# Design review: an antibody Fv against dCMP deaminase

Target, dCMP deaminase from Verrucomicrobiales: MSSEATSALTAARLTIPEYAMALAHVASLRSEDPFRKVGAVAIDFDNRVIGTAYNGLAPGYNATPDFWADRDARRKYMLHAEVNLCSLFTRGNVKLVACTTKPCTSCMQMLCAYGVKEVYFRDDYPESEADAIAARYGIPLMQLAGYPQVIPAVQSAAAS

Starting Fv, with heavy (HC) and light (LC) chains each numbered sequentially: VH: DVQLVESGGGLVQPGGSLRLSCTVSGITISEEIMTWVRQAPGKGLEYIGYISSGDITEYADSVKGRFTISKDTSKNTVYLQMNSLRAEDTAVYYCARLILPTLTFDLWGQGTLVTVSS VL: DIQMTQSPSTLSASVGDRVTITCQSSQNVFDYYPYSWYQQKPGKAPKLLIYWASSLQSGVPSRFSGSGSGTEFTLTISSLQPDDFATYYCAGPDYNEEFTFGQGTKLEIK

Backbone model:
């Protein structure tokens, strides 16, 4: 009986980073990418949500079904959730950003340029240099591993 | 109602070439993403690649440059052209339908055996 | 470069038993768990059982269920039937959007 309650959504009041990550998770479910769904949320210094974003094409751009089957096109034209998020705020106005995946190297650089005070992520991204970049600029980069716990349908849970 | 039938398997020498066919009935491949998956004798399943409705192809690194997937929608048939064959390419080759939103293979053929040996 | 490691490699069980097969991914790279389970009987093509870690494919008996999160996923058969003798494979995509299958678990009914 693991103390997994810290990663599950319960009636307990969420911390602001937990709240932001749960919203980022829901935002990621708007992504049309079948291989990688990423969400991000920005919180201001009054602990209010500035906005949510997910990885996808720019607003108003419609992809054909073949776009989603085309790995080279996706890697070229898909905007990262952090890129889409940064369009929603002003430099210096962001207390924290929560991303469902550790920011890539360039996204972490961009978050630093906007003066974000702290960054949280759920899932690791081993190819990213975000840890080194965050350390250089003195920005906490913290993992909320497994939060929120994404639990498959209840009827698949066996008694025992 | 839906059938995927692979053919064209057989014995081939190392370095040789072989073309497999997958003839489909009950669905129209022009709207589907069709895939090839292989299984070496006594071994597990290995993804090869797919072709989309608009002829976008993707390949696993292990076969890229040697294998080519194509289709003829007038014959409702998918092809796997295999070149520069090696002993490790010996396997049963299945065609299957890829459902992209779930990333699953929900329809499979019966497979055709390819043996690469001298 | 993702590896999907299944355990056990072989499992012997009696009709009526509850059995669990585990799949371990070498990387936790996906939030929505695009992992699936397949059943393959000797001489037959694989059959899709479970998608998105826990969703039951249409036509699959309800004794099959899936669960898991992060890097560990399980397939459970709540009451083993003679028809369930087969090899089971987990599968999912990797960082390069290639599909990887586990090495398989052979379920032998005693």
């Amino acid at each position: 009986m693991s103390s997994e309650a810290t990663s599950a959504l319960t009636a307990a009041r969420l911390t602001i980073p937990e709240y932001a990550m749960a919203l980022a998770h829901v935002a990621s479910l708007r992504s049309e990418d079948p291989f990688r769904k990423v969400g991000a949320v920005a919180i201001d210094f009054d602990n209010r949500v500035i906005g949510t974003a997910y990885n996808g094409l720019a607003p108003g751009y419609n992809a054909t079904p073949d776009f989603w089957a085309d790995r080279d096109a996706r890697r070229k034209y898909m905007l990262h959730a952090e890129v889409n998020l940064c369009s929603l705020f002003t430099r210096g106005n962001v207390k924290l950003v929560a991303c469902t995946t550790k920011p890539c190297t360039s996204c972490m650089q961009m978050l630093c340029a906007y003066g974000v005070k702290e960054v949280y992520f759920r899932d690791d991204y081993p190819e990213s240099e975000a840890d080194a970049i965050a350390a250089r600029y003195g920005i906490p980069l913290m993992q909320l591993a497994g939060y929120p716990q994404v639990i498959p349908a209840v009827q698949s849970a066996a008694a025992s | 109602d839906v059938q995927l039938v692979e053919s064209g398997g057989g014995l081939v020498q190392p370095g040789g070439s072989l073309r497999l066919s997958c003839t489909v009935s009950g669905i129209t491949i022009s709207e589907e993403i069709m895939t090839w998956v292989r299984q070496a004798p006594g071994k597990g399943l290995e993804y090869i690649g797919y072709i989309s409705s608009g002829d976008i192809t993707e390949y696993a690194d292990s076969v890229k440059g040697r294998f080519t997937i194509s289709k003829d929608t007038s014959k409702n048939t998918v092809y796997l052209q295999m070149n520069s064959l090696r002993a490790e390419d010996t396997a049963v080759y299945y065609c299957a339908r890829l459902i992209l939103p779930t990333l699953t293979f929900d329809l499979w053929g019966q497979g055709t055996l390819v043996t690469v040996s001298s | 470069d993702i590896q999907m490691t299944q355990s056990p490699s072989t499992l012997s069980a009696s009709v009526g038993d509850r059995v669990t097969i585990t799949c371990q991914s070498s990387q936790n790279v996906f939030d929505y768990y695009p992992y699936s389970w397949y059943q393959q009987k000797p001489g037959k093509a694989p059959k899709l059982l479970i998608y998105w870690a826990s969703s039951l494919q249409s036509g699959v008996p309800s004794r099959f269920s899936g669960s898991g999160s992060g890097t560990e996923f399980t397939l459970t058969i709540s009451s083993l039937q003679p028809d369930d003798f087969a090899t089971y494979y987990c599968a999912g995509p990797d960082y390069n959007e290639e599909f990887t299958f586990g090495q398989g678990t052979k379920l032998e009914i005693k």

All structures and effects on binding here are computational predictions, not measurements.

## 1. LC Y95F

LC Y95F, in CDR-L3, scored level with the starting design, which remained the running best. Tyr95 had rested against target Arg36 and Pro126 and hydrogen-bonded to the Asp124 backbone. Phenylalanine kept only Arg36 as a partner, adding a backbone hydrogen bond that may have offset the missing hydroxyl.

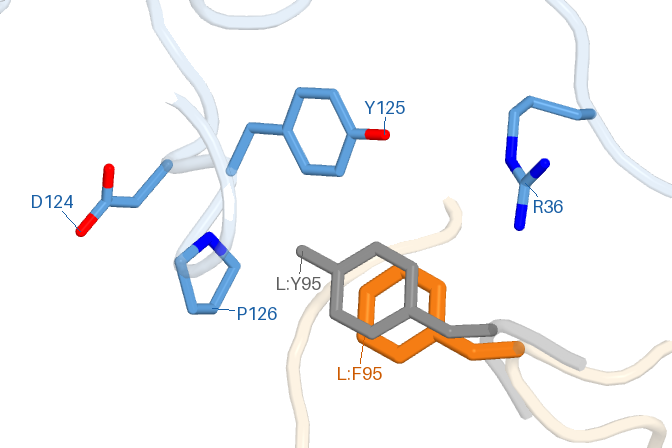
LC Y95F near target Arg36, Asp124 and Pro126, with the old side chain gray, the new one orange and target residues blue. Dashes in these pictures mark polar contacts in a single prediction; the discussion ignores those that don't recur across predictions.

## 2. LC D31Q

The CDR-L1 replacement LC D31Q was computed to be neutral and was not kept. Asp31 had a salt bridge to target Arg122 and a hydrogen bond to Thr100, but lay near the negative Asp123. Glutamine hydrogen-bonded to Thr100, Arg122 and the Lys37 backbone, plausibly an even trade.

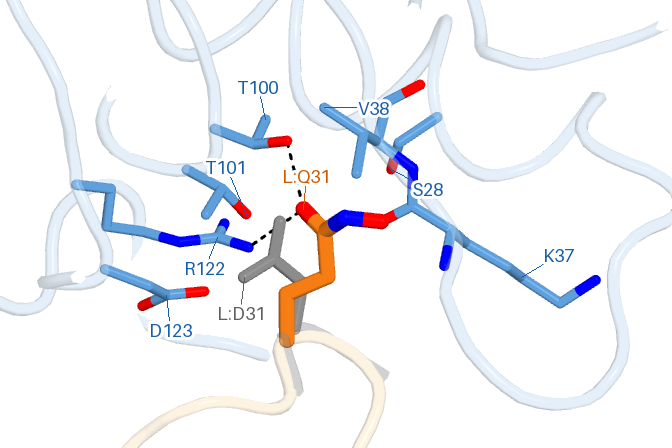
LC D31Q with target Lys37, Thr100, Arg122 and Asp123.

## 3. LC Y32W

LC Y32W ranked alongside the running best and was set aside. In CDR-L1, Tyr32 had hydrogen-bonded to the backbone of target Pro34 and Phe35 and lain along Phe35, Arg36 and Lys37. Tryptophan retained just the Lys37 contact, suggesting that those bonds were dispensable.

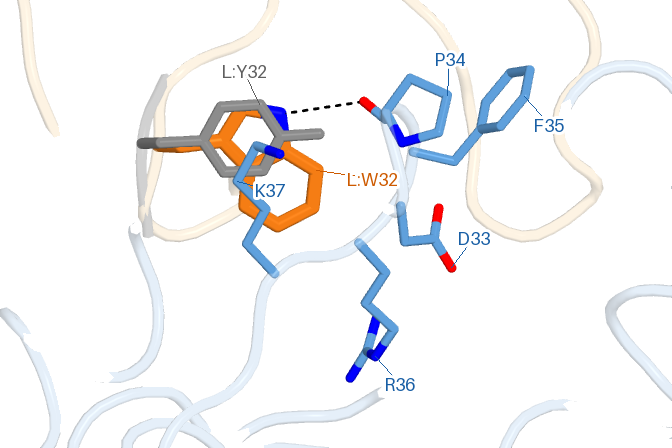
LC Y32W beside target residues Asp33 through Lys37.

## 4. LC D31N

With LC D31N the ranking hardly moved, and the starting design stayed. Asparagine gave up the salt bridge to target Arg122, hydrogen-bonded to Thr100 and Thr101, and touched Asp123. Together, the two amide replacements implied that this position needed no charge.

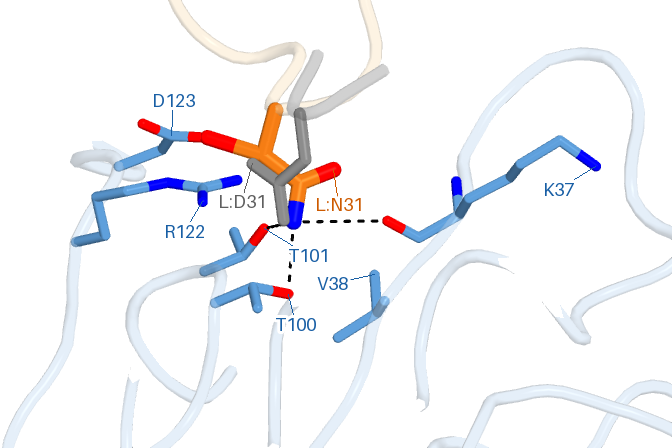
LC D31N with target Thr100, Thr101, Arg122 and Asp123.

## 5. HC L103D

HC L103D, in CDR-H3, scored far below the running best. Leu103 had covered Pro34 and Phe35 in a target loop, whereas the variant could not be placed reliably. Burying a carboxylate against these nonpolar rings was probably costly.

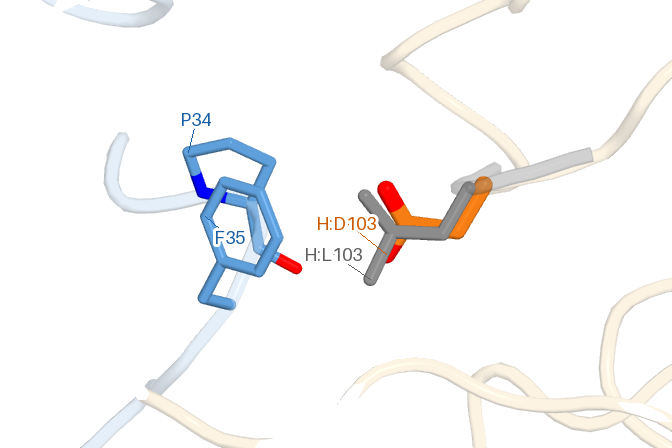
HC L103D, overlaid on the earlier design's pose, with target Pro34 and Phe35.

## 6. LC F30R

LC F30R, in CDR-L1, scored about the same as the running best and was not adopted. Phe30 had touched target Phe35, while arginine lay against Arg36 despite their like charges. LC Tyr95 gained a backbone hydrogen bond to target Arg36, perhaps compensating.

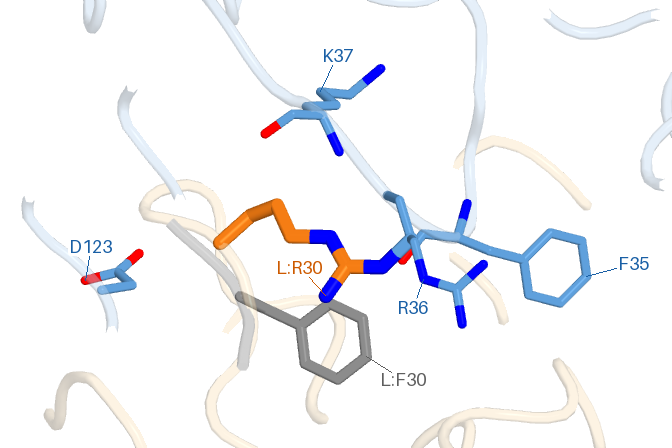
LC F30R near target Phe35 and Arg36.

## 7. LC E97D

LC E97D, in CDR-L3, was computed to be favorable and became the running best. Glu97 had contacted target Phe35 and paired with Arg74, but sat close to Asp33. The shorter aspartate kept the first two contacts, escaped the like charge and added a salt bridge to Arg36. This better charge placement apparently outweighed the loss of a salt bridge between HC Glu58 and target Arg71.

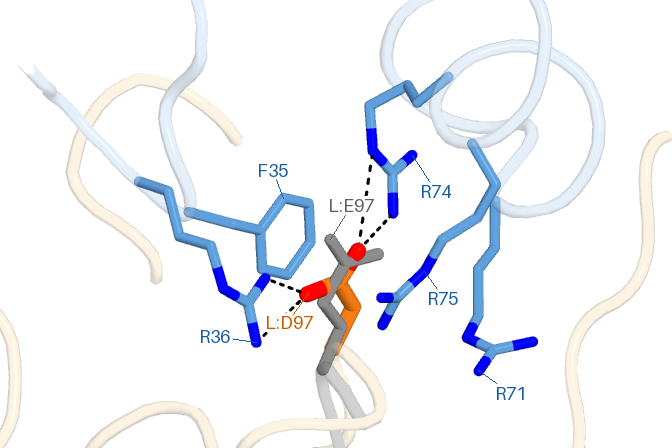
LC E97D with target Phe35, Arg36 and Arg74.

## 8. HC L100Y

Added to the E97D design, HC L100Y ranked much lower. Leu100 of CDR-H3 had fitted against target Phe35 and the helical residues Trp68 and Ala69. The tyrosine variant had no dependable pose; its long, rigid side chain may not have suited that space.

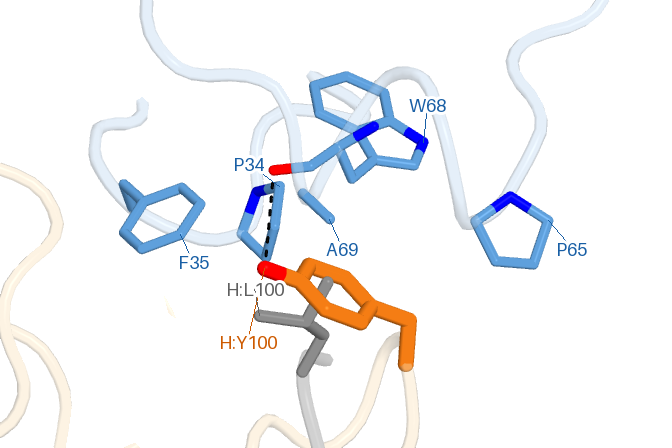
HC L100Y with target Phe35, Trp68 and Ala69.

## 9. LC A53V

LC A53V, in CDR-L2, scored above the running best and was carried forward with E97D. Neither alanine nor valine touched the target consistently, so direct contacts did not explain the gain. The pose shifted, however: LC Phe30 left target Arg36 and gained His25 and Arg122, while LC Tyr33 formed a hydrogen bond to that same Arg122. LC Tyr95 lost a backbone hydrogen bond to target Arg75. The bulkier valine may have acted indirectly, by changing how CDR-L1 was seated.

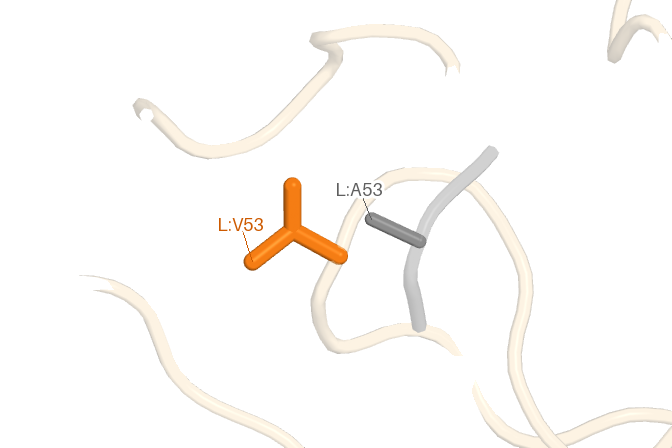
LC A53V, with no target residue near enough to be drawn.

## 10. LC F30G

LC F30G ranked lower than the new running best. Phe30 now nestled against target His25, Arg122 and Tyr147, and glycine offered only a backbone hydrogen bond to Asp123. The pose moved, breaking the hydrogen bonds from LC Asn28 and Tyr33 to target Asp123 and Arg122, respectively. Since arginine had been tolerated in the earlier pose, the cost may reflect lost bulk or added flexibility more than lost aromaticity.

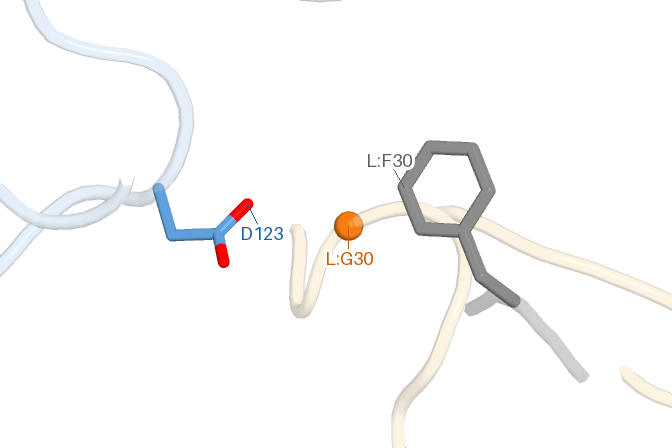
LC F30G near target Asp123, with the old binder overlaid on the new pose.

## 11. HC L100I

HC L100I was computed to be unfavorable. Leucine had reached target Pro34, Phe35, Trp68 and Ala69, but isoleucine met only Pro34 and Trp68. As the two are equal in size and similarly nonpolar, the position of the branch seemed to matter.

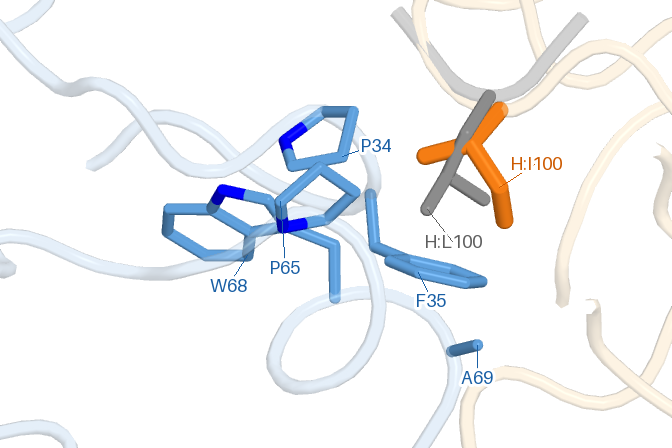
HC L100I with target Pro34, Phe35, Trp68 and Ala69.

## 12. HC L100W

At the same position, HC L100W scored far below the running best. Tryptophan touched the same target residues as leucine, so contacts alone did not account for the drop. Taken with tyrosine and isoleucine, it suggested a site that selected for leucine's shape and accommodated large rings poorly.

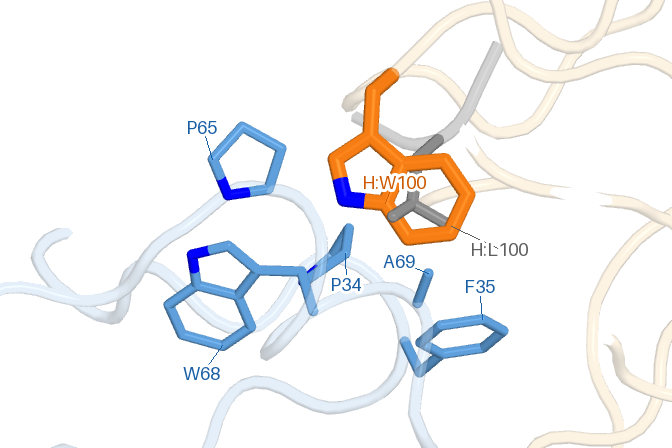
HC L100W among target Pro34, Phe35, Trp68 and Ala69.

## 13. LC N28Q

The CDR-L1 replacement LC N28Q lowered the ranking. Asn28 had leaned on target Arg122 and hydrogen-bonded to Asp123, while glutamine only grazed Asp123, Gly146 and Gln149. The extra methylene probably carried the amide out of bonding position.

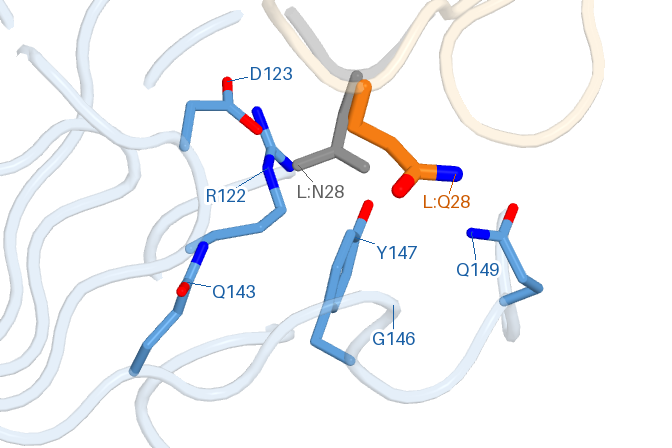
LC N28Q with target Arg122, Asp123, Gly146 and Gln149.

## 14. HC S52D

HC S52D, in CDR-H2, was computed to be strongly unfavorable. Ser52 had hydrogen-bonded to target Asp66. In a shifted pose, aspartate instead lay against Ala69 and the like-charged Asp70 and bonded to the Arg71 backbone. HC Tyr50 lost its hold on target Ala69, and HC Gly54 its bond to target Asp66. Exchanging a hydrogen-bond donor for a negative charge likely displaced the loop along this acidic stretch.

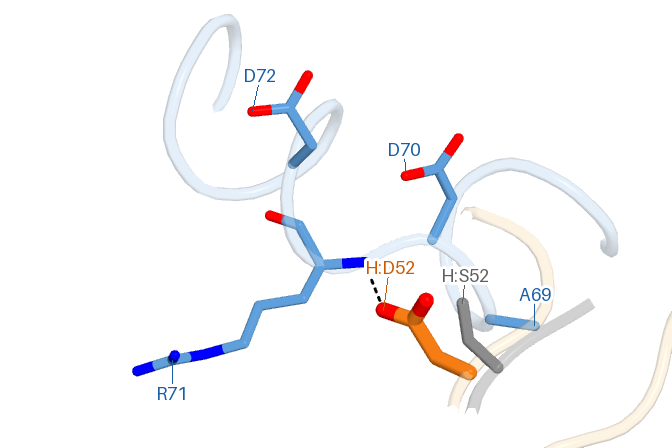
HC S52D near target Ala69, Asp70 and Arg71, with the old binder overlaid on the new pose.

## 15. HC I33F

In CDR-H1, HC I33F scored below the running best. Ile33 had only brushed target Ala69, whereas phenylalanine pressed against Pro65 and Ala69. The added contact did not explain the decline, though the ring may have crowded its neighbors.

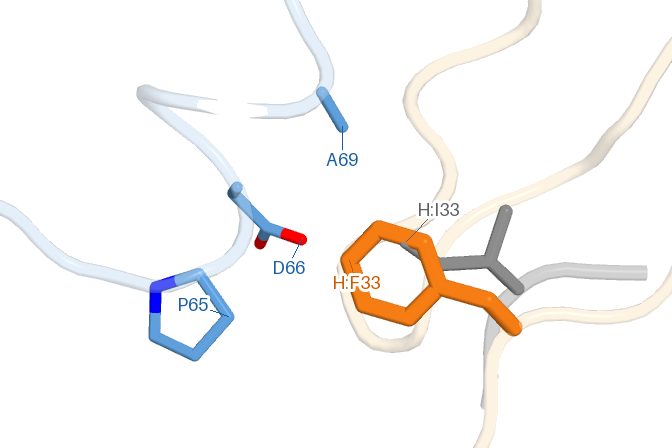
HC I33F with target Pro65, Asp66 and Ala69.

## 16. LC N96I

LC N96I, in CDR-L3, ranked far lower than the running best. The Asn96 backbone had hydrogen-bonded to target Arg71, but isoleucine made only glancing contact with Arg71 and Arg75. The bonds from LC Asn28 and Tyr33 to target Asp123 and Arg122 also disappeared. A beta-branched residue may have disfavored the backbone shape this loop needed.

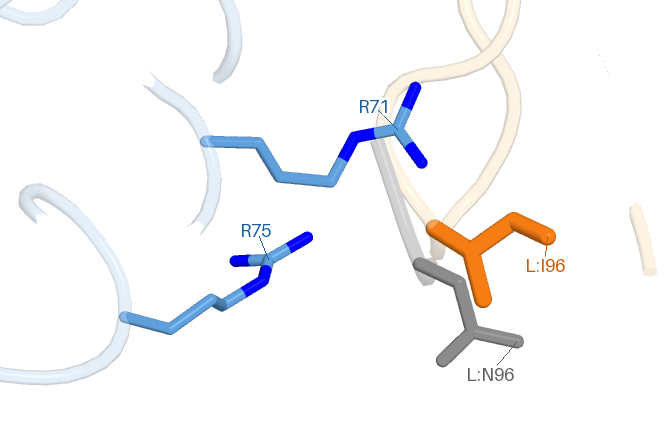
LC N96I beside target Arg71 and Arg75.

## 17. LC Y95S

LC Y95S was computed to be unfavorable. Tyr95 had rested on target Pro126, and serine found no lasting partner. The pose shifted, and LC Phe30 lost target His25. Given the neutral result for phenylalanine in step 1, albeit in an earlier pose, the ring appeared to matter more than the hydroxyl.

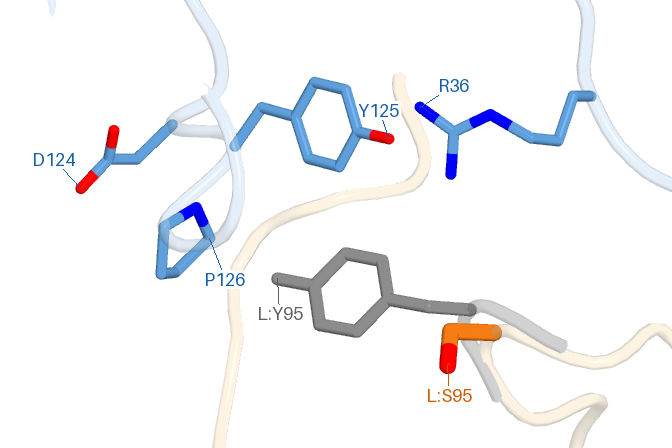
LC Y95S with target Arg36, Asp124 and Pro126.

## The final design

The best design overall carried LC E97D + A53V. It ranked far higher than the start, and its interface was predicted with confidence.

Final sequence: VH: DVQLVESGGGLVQPGGSLRLSCTVSGITISEEIMTWVRQAPGKGLEYIGYISSGDITEYADSVKGRFTISKDTSKNTVYLQMNSLRAEDTAVYYCARLILPTLTFDLWGQGTLVTVSS VL: DIQMTQSPSTLSASVGDRVTITCQSSQNVFDYYPYSWYQQKPGKAPKLLIYWVSSLQSGVPSRFSGSGSGTEFTLTISSLQPDDFATYYCAGPDYNDEFTFGQGTKLEIK

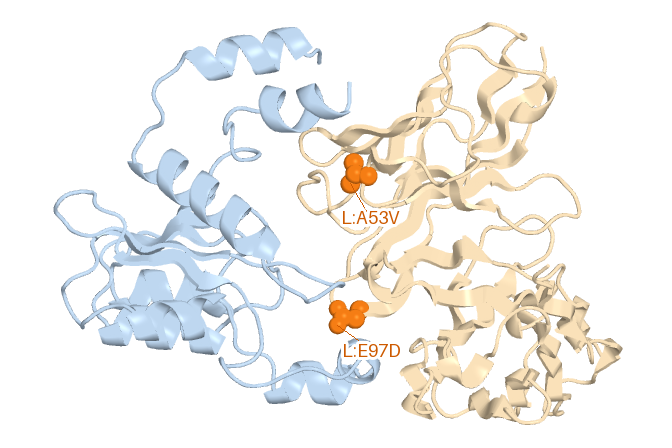
The final complex, with the target pale blue, the binder pale orange and the side chains from LC E97D + A53V as orange spheres.

## What the predictions favor

The predictions favored leucine at HC 100 and 103 over target Pro34 and Phe35, with HC Leu100 also reaching target Trp68 and Ala69. Opposite target Asp66, they favored a small, neutral hydrogen-bond donor at HC 52, supported by HC Ser53 and the Gly54 backbone.

On the light chain, they favored a short acid at 97, paired with target Arg74, asparagine at 96, facing target Arg71, and a ring at 95 against target Pro126. Valine was preferred at LC 53, probably indirectly. In the resulting pose, LC Asn28, Phe30 and Tyr33 gathered around target Arg122, with a short amide favored at LC 28 and bulk at LC 30. LC 31 and 32 tolerated conservative replacements, though these were tested only in the starting design.

The changes predicted to be most harmful were acids at HC 52 or 103, large aromatics at HC 100 and isoleucine at LC 96. The predictions also argued against isoleucine at HC 100, phenylalanine at HC 33, a longer amide at LC 28, and very small residues at LC 30 or 95.